# Reshaping a minibinder against an archaeal PadR protein

The target is an archaeal transcription regulator PadR N-terminal domain-containing protein: MKRGRPVSSQIRQNIIEILYFLGKSYGYDIYKVYMAVFPKITMRSVYYQLRKGVELEELKVERVIKEKGNYSWGSEAEKIYYKLGANAKPSGDKRIREYLEKIGKHGKD

The starting binder has 68 residues: QTEKERAFKLISDSIRALLKNPKLMTDKVLNKLFKLYKKEFGGGGEDDEEKVEHRFYNLIDVLALQMQ

Structure prediction before any mutation:
């Protein structure tokens, strides 16, 4: 195969690295960190890889239900938070740590 | 708001059907659904497209969890 494998597993590994430093986060936040640190991808790819990571037990869903006074249709009242699952193998990519320190504290909170 | 309720139900039911048959959840199908979702629920300016897109994909994941 002259061209390499799709970057799917690399995208998922990058998401694993992001969550390693954040602890937990939701899809849009993960996407914004991804776009700041790594080569550009689509939001669809991020959400696809989040679902795939849960299937593979590399990620785990930690749901946080928050009631909002603002009406919006569907999902804004309910954020799905992700954290690393049992099969995650983070390497500790320093690019993410450096970015998070640059913009403030990373999300151990 | 009946029109928005009907549109939301149609989109949600379509997403649930795709989640039951994931091979049918292609880029083309998702693009068509997103355009419909954005037309009905993307009331912000053009600068809000990422937020509308987030809400769309978050809805898919919320529905997937409900079906588990």
């Amino acid at each position: 195969m002259k061209r390499g494998r799709p970057v799917s597993s690399q995208i998922r590994q990058n998401i694993i690295e992001i969550l390693y430093f954040l602890g937990k986060s939701y899809g849009y936040d993960i996407y914004k960190v991804y776009m700041a640190v790594f080569p550009k991808i689509t939001m669809r790819s991020v959400y696809y890889q989040l679902r795939k990571g849960v299937e593979l037990e590399e990620l785990k869903v930690e749901r946080v239900i928050k009631e909002k006074g603002n009406y919006s249709w569907g999902s804004e009242a309910e954020k799905i938070y992700y954290k690393l699952g049992a099969n995650a193998k983070p390497s500790g990519d320093k690019r993410i740590r450096e970015y998070l320190e640059k913009i403030g504290k990373h999300g151990k909170d | 708001q009946t029109e928005k309720e009907r549109a939301f139900k149609l989109i949600s039911d379509s997403i649930r059907a795709l989640l039951k048959n994931p091979k049918l959840m292609t880029d083309k199908v998702l693009n068509k659904l997103f355009k419909l979702y954005k037309k009905e629920f993307g009331g912000g300016g053009e600068d809000d497209e990422e937020k509308v897109e987030h809400r769309f994909y978050n809805l898919i994941d919320v529905l997937a969890l409900q079906m588990q």

The site combines the target's helical residues Tyr28, Met43, Arg44, Tyr47 and Arg51, strands carrying Val61, Glu78, Ile80 and Tyr82, and a loop bearing Trp73 and Glu76. The binder's third helix makes most of the contacts, while its first two reach target Trp73 and Arg44.

Every structure and binding effect here is computed, not measured. Each variant makes swaps in the incumbent, the best binder so far.

## p.Asp13Asn and p.Asp61Ser

Binder Asp13, in helix 1, has no steady contact. Asp61, in helix 3, forms a salt bridge with target Arg51 and a hydrogen bond with target Tyr82. Would these swaps count as affinity-maturing?

Yes, predicted affinity improves, and both carry forward. Asn13 stays uninvolved, and Ser61 only grazes target Tyr47, Ile80 and Tyr82. Partly burying the aspartate may cost more than its bonds repay, though neither swap is isolated.

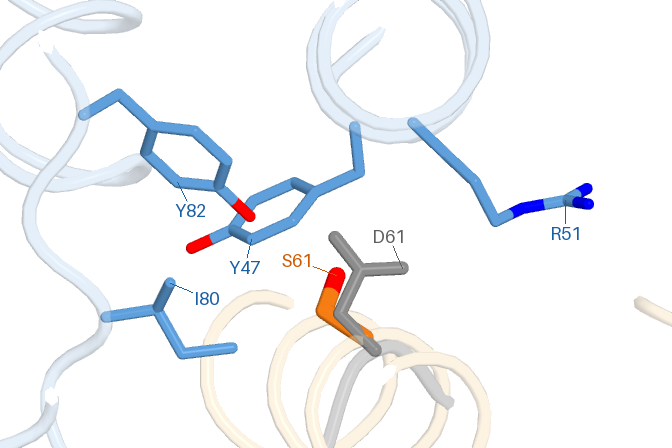
The p.Asp61Ser swap, old side chain gray and new orange, with target Tyr47, Arg51, Ile80 and Tyr82 in blue. The close-ups each come from a single predicted structure, whose polar contacts are dashed; the discussion ignores those that don't recur across predictions.

## p.Asp47Gln

Binder Asp47, in helix 3, makes no lasting target contact. Is glutamine a gain, a loss or a wash?

A predicted wash, so the incumbent stays. Gln47 is equally uninvolved, which probably explains the tie.

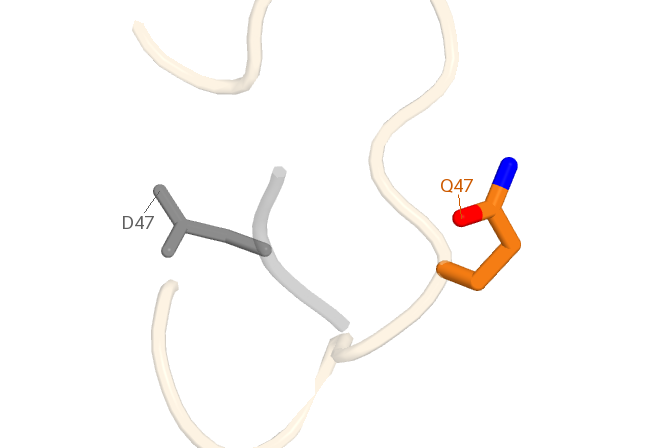
The p.Asp47Gln swap, old binder overlaid on the new pose, with no target residue near enough to draw.

## p.Asp47Leu and p.Ala64Arg

Binder Asp47 changes along with Ala64, which skims target Arg51 from helix 3. Does the pair help, hurt or do neither?

Neither, by prediction, and it is dropped. Leu47 finds no partner. Arg64 lies against target Arg51, where repulsion between like charges may cancel the added contact.

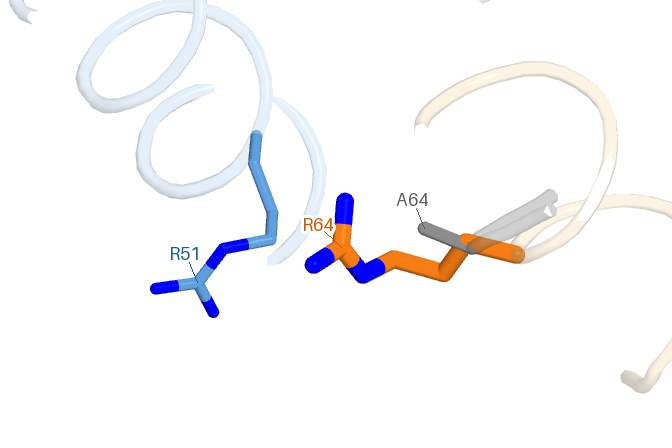
The p.Ala64Arg swap beside target Arg51.

## p.Glu46Lys and p.Asn58Gln

In binder helix 3, Glu46 has no steady partner, while Asn58 hydrogen-bonds to the backbone of target Glu78. Do these swaps leave binding unchanged?

Yes, modelled binding is about the same, and the incumbent holds. Lys46 stays free. Gln58 keeps the bond and rests against target Glu78 and Lys79, so the two amides seem to do similar work.

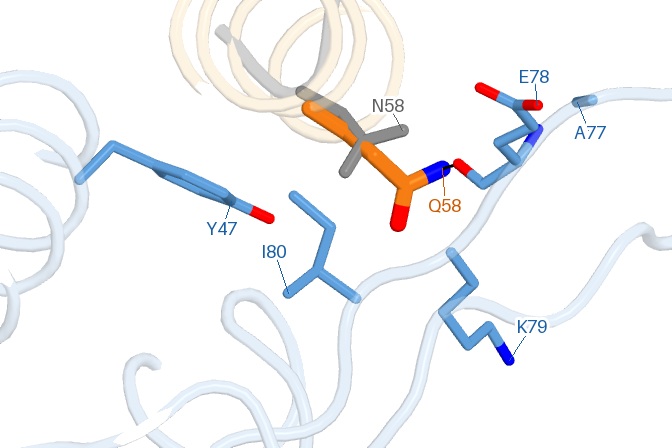
The p.Asn58Gln swap with target Tyr47, Glu78, Lys79 and Ile80.

## p.Lys51Arg

Binder Lys51, in helix 3, brushes target Tyr28. What does arginine do to binding?

Nothing notable is predicted, so lysine stays. Arg51 meets the ring more fully, apparently without much benefit.

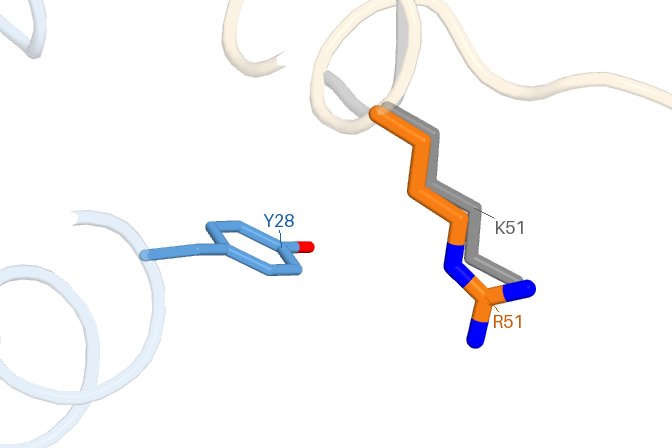
The p.Lys51Arg swap beside target Tyr28.

## p.Glu53Ala and p.Leu65Met

In binder helix 3, Glu53 touches target Met43, and Leu65 covers target Val61 and Ile80. How does this pair look for binding?

Very poor: predicted binding deteriorates sharply, and the variant is discarded. The pose shifts, Ala53 loses contact, and Met65 scarcely reaches target Ile80. Either lost support could be responsible.

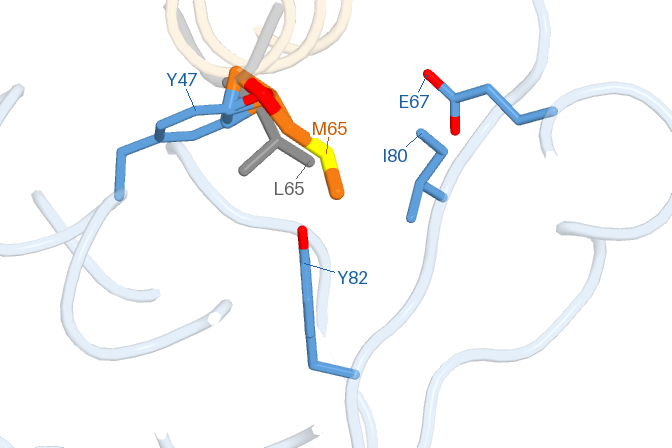
The p.Leu65Met swap, old binder overlaid on the new pose, with target Tyr47, Glu67, Ile80 and Tyr82.

## p.Glu50Met and p.Asn58Val

Binder Glu50, in helix 3, hydrogen-bonds to target Tyr28 and touches target Tyr31 and Met43. Asn58 holds the backbone of target Glu78. Would these swaps mature affinity?

Yes, computed affinity rises, making this the incumbent. Met50 leans on target Tyr28, and Val58 nestles among target Tyr47, Ala77 and Ile80. Binder His54 takes over the backbone bond, and binder Tyr37 gains a hydrogen bond to target Glu76. Valine plausibly suits its nonpolar surroundings, but either swap could deserve the credit.

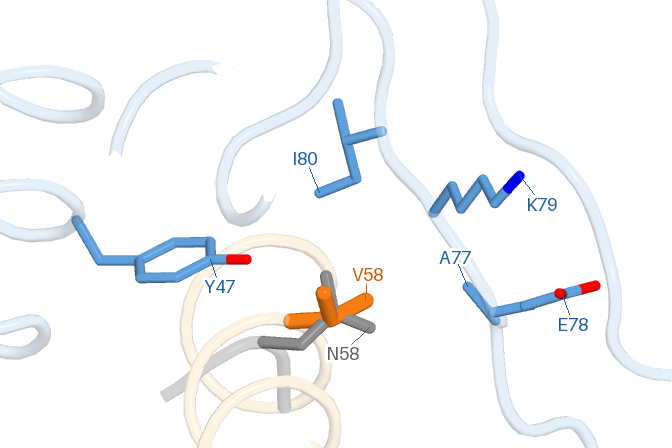
The p.Asn58Val swap with target Tyr47, Ala77, Glu78 and Ile80.

## p.Val58Met and p.Leu65Arg

Binder Val58 sits among target Tyr47, Ala77 and Ile80, and Leu65 touches target Val61. Gain, loss or wash?

A large predicted loss, so neither is kept. Met58 contacts target Lys79 and Ile80, Arg65 meets target Val61 and Ile80, and the recently gained hydrogen bonds vanish. Methionine may be too long, and arginine brings charge to a greasy patch.

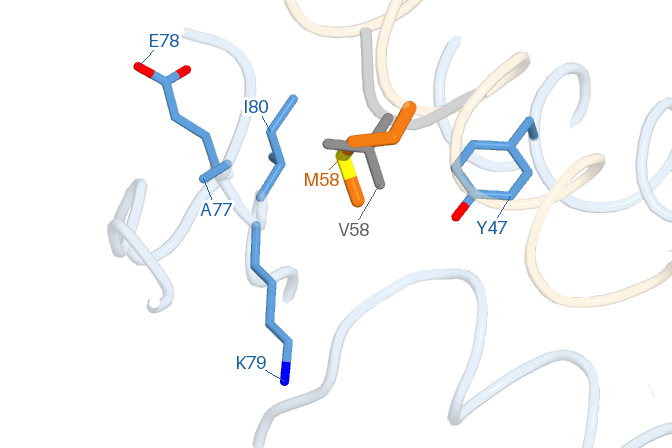
The p.Val58Met swap with target Tyr47, Ala77, Lys79 and Ile80.

## p.Gln1Met and p.Leu30Trp

The binder's terminal Gln1 has no steady contact, while Leu30, in helix 2, rests against target Arg44. Do these swaps help, hurt or do neither?

They hurt modelled binding and are dropped. Met1 stays free, and Trp30 only grazes the arginine, suggesting that the bulky ring fits less well.

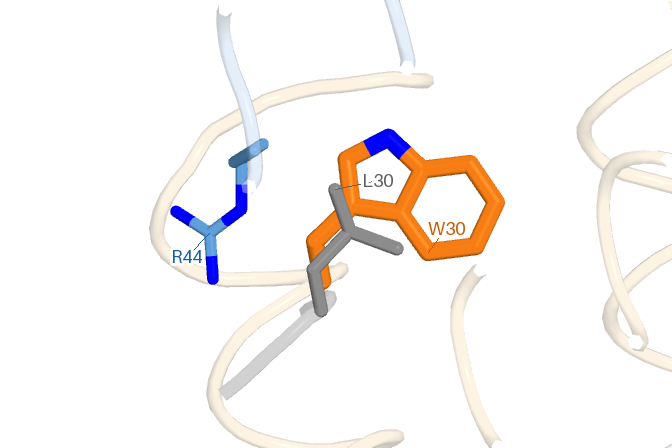
The p.Leu30Trp swap beside target Arg44.

## p.Glu49Asp and p.Leu65Asp

In binder helix 3, Glu49 lacks a partner and Leu65 touches target Val61. Is binding unchanged with aspartate at both?

No, predicted binding falls steeply, and the incumbent stays. The binder cannot be placed reliably, so its contacts are unknown. A charge facing nonpolar surface is the likelier culprit.

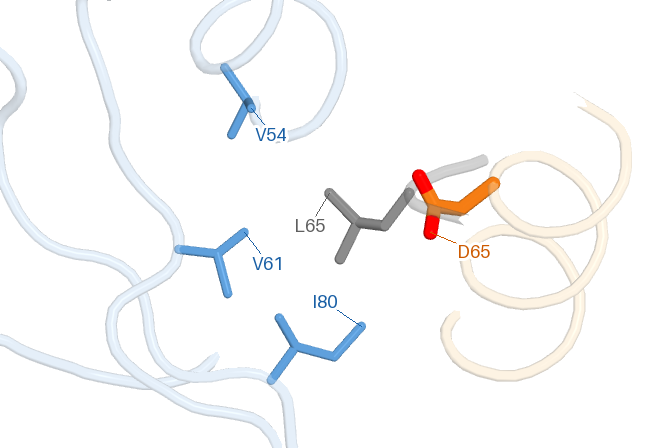
The p.Leu65Asp swap with target Val54, Val61 and Ile80.

## p.Leu19Tyr and p.Glu53Ile

Binder Leu19, in helix 1, contacts target Arg51, and Glu53 contacts target Met43. What do these swaps do to binding?

They are expected to weaken it greatly and are discarded. Both new residues keep those partners, but binder Asn31 and Tyr57 lose their hydrogen bonds to target Arg44. The damage may be indirect, and its source is unclear.

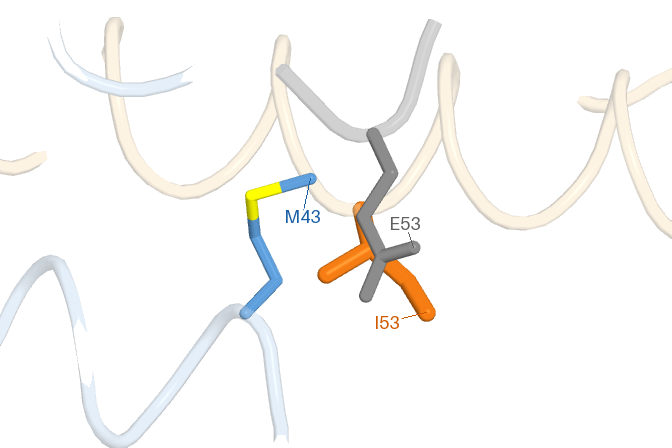
The p.Glu53Ile swap beside target Met43.

## p.Tyr57Pro

Binder Tyr57, midway along helix 3, touches target Met43, Arg44 and Tyr47 and hydrogen-bonds to that arginine. How does proline look?

Very poor: computed binding drops sharply, so tyrosine stays. No dependable pose emerges. Proline removes the ring and lacks a backbone NH, so it probably disrupts both interface and helix.

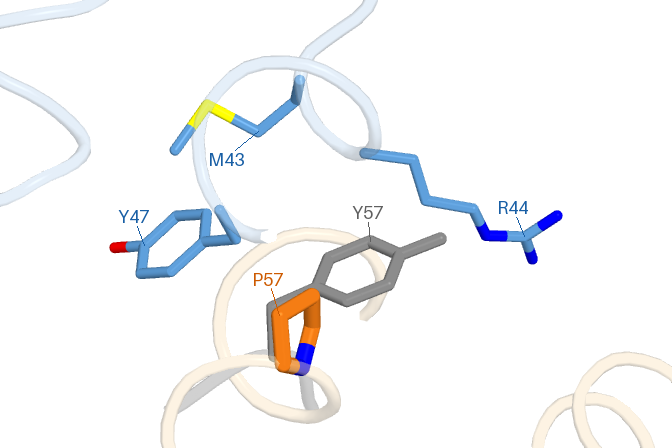
The p.Tyr57Pro swap with target Met43, Arg44 and Tyr47.

## p.Met50Asp and p.Val58Asn

Binder Met50 touches target Tyr28, and Val58 meets target Tyr47, Ala77 and Ile80. Would polar replacements mature affinity?

No, they erode predicted affinity and are dropped. Asp50 contacts target Tyr28 and Met43. Asn58 regains the backbone bond to target Glu78 as binder His54 loses it, so valine's nonpolar contacts may be surrendered for little return.

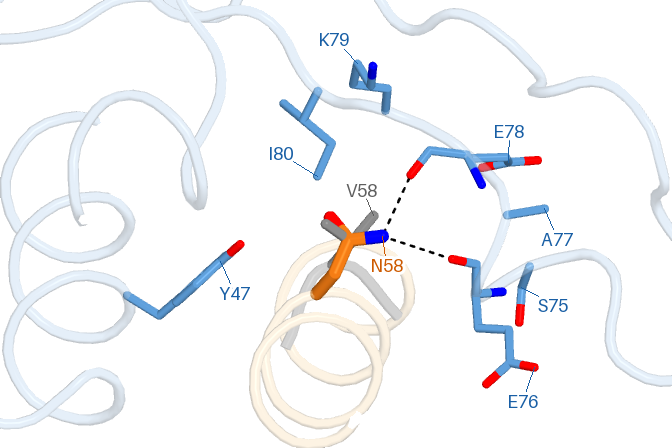
The p.Val58Asn swap with target Tyr47 and Ser75 through Ile80.

## p.Tyr37Phe and p.Val58Asn

Binder Tyr37, in helix 2, hydrogen-bonds to target Glu76, while Val58 occupies its nonpolar niche. Gain, loss or wash?

A predicted loss, and the incumbent holds. Phe37, lacking the hydroxyl, loses contact, and Asn58 again bonds to target Glu78. Both returns to asparagine fare worse, which points toward valine, though each has a companion swap.

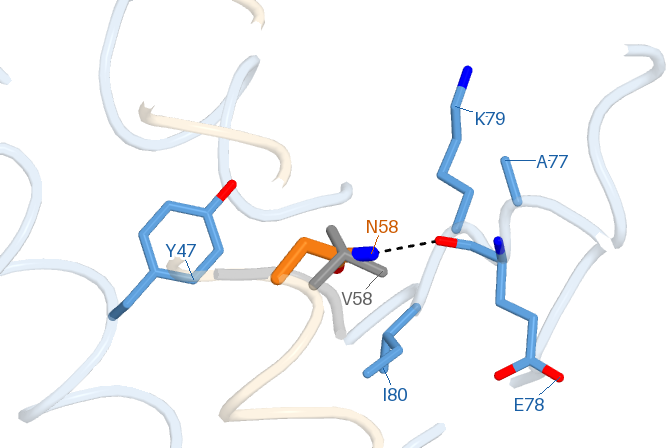
The p.Val58Asn swap with target Tyr47 and Ala77 through Ile80.

## p.Ser61Asn

Binder Ser61 only skims target Tyr47, Ile80 and Tyr82. Does asparagine help, hurt or do neither?

It helps predicted binding, and this variant becomes the incumbent. Asn61 hydrogen-bonds to target Arg51, Tyr82 and the Tyr47 backbone. It offers aspartate's reach without the charge, and it can donate hydrogen bonds as well as accept them, which likely explains the gain.

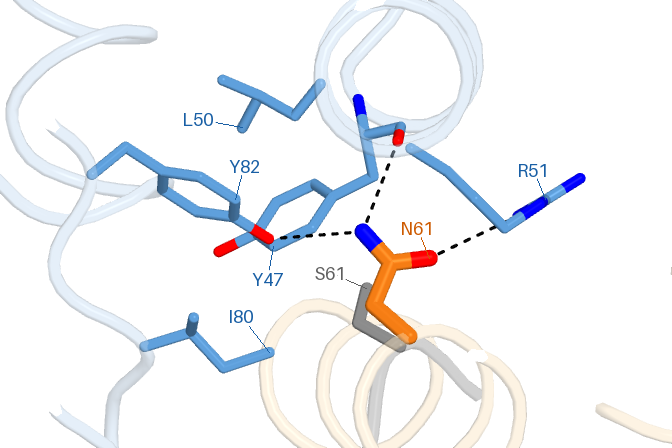
The p.Ser61Asn swap with target Tyr47, Leu50, Arg51, Ile80 and Tyr82.

## p.Asn31Tyr

Binder Asn31, in helix 2, hydrogen-bonds to target Arg44. Does tyrosine leave binding unchanged?

No, modelled binding goes down, so asparagine stays. Tyr31 makes no steady contact, and binder Tyr57 also loses its bond to the arginine. The small amide may hold that side chain in position.

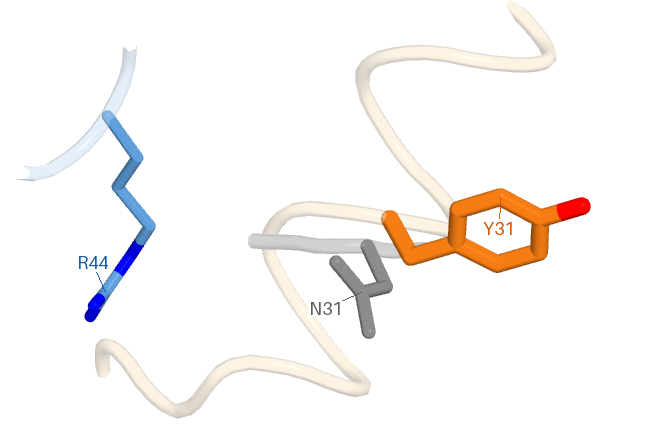
The p.Asn31Tyr swap beside target Arg44.

## What this target wants

The best design carries p.Asp13Asn, p.Glu50Met, p.Asn58Val and, by way of serine, p.Asp61Asn. It has a confidently modelled interface and is predicted to bind far better than the start: QTEKERAFKLISNSIRALLKNPKLMTDKVLNKLFKLYKKEFGGGGEDDEMKVEHRFYVLINVLALQMQ

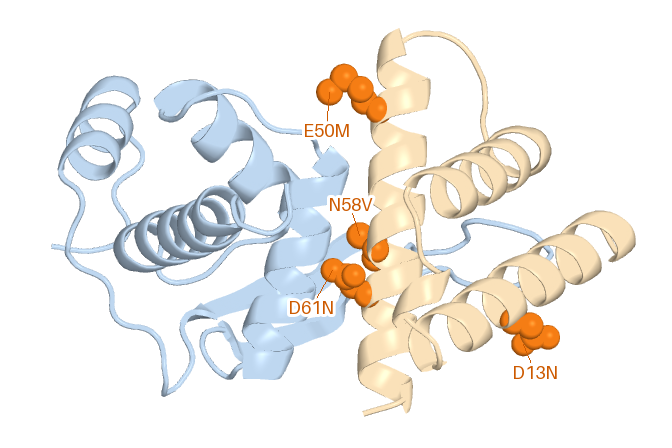
The final complex, target pale blue and binder pale orange, with side chains that differ from the start as orange spheres.

The predictions favor an interface built on binder helix 3. The clearest evidence supports tyrosine at 57, against target Met43, Arg44 and Tyr47, and a neutral amide at 61, linking target Tyr47, Arg51 and Tyr82. From helix 2, binder Asn31 supplies a small polar partner for target Arg44.

Paired swaps suggest, less firmly, compact nonpolar valine at binder position 58, leucine at 30 and 65, methionine at 50, and keeping Tyr37 and Glu53. Binder Phe8 and Phe41 contact target Trp73 but remain untested, while the swaps tried at binder positions 46, 47, 51 and 64 offer little.

The predictions argue against proline at 57 and bulky rings at 30 or 31, and more tentatively against charge at 65 or a long methionine at 58.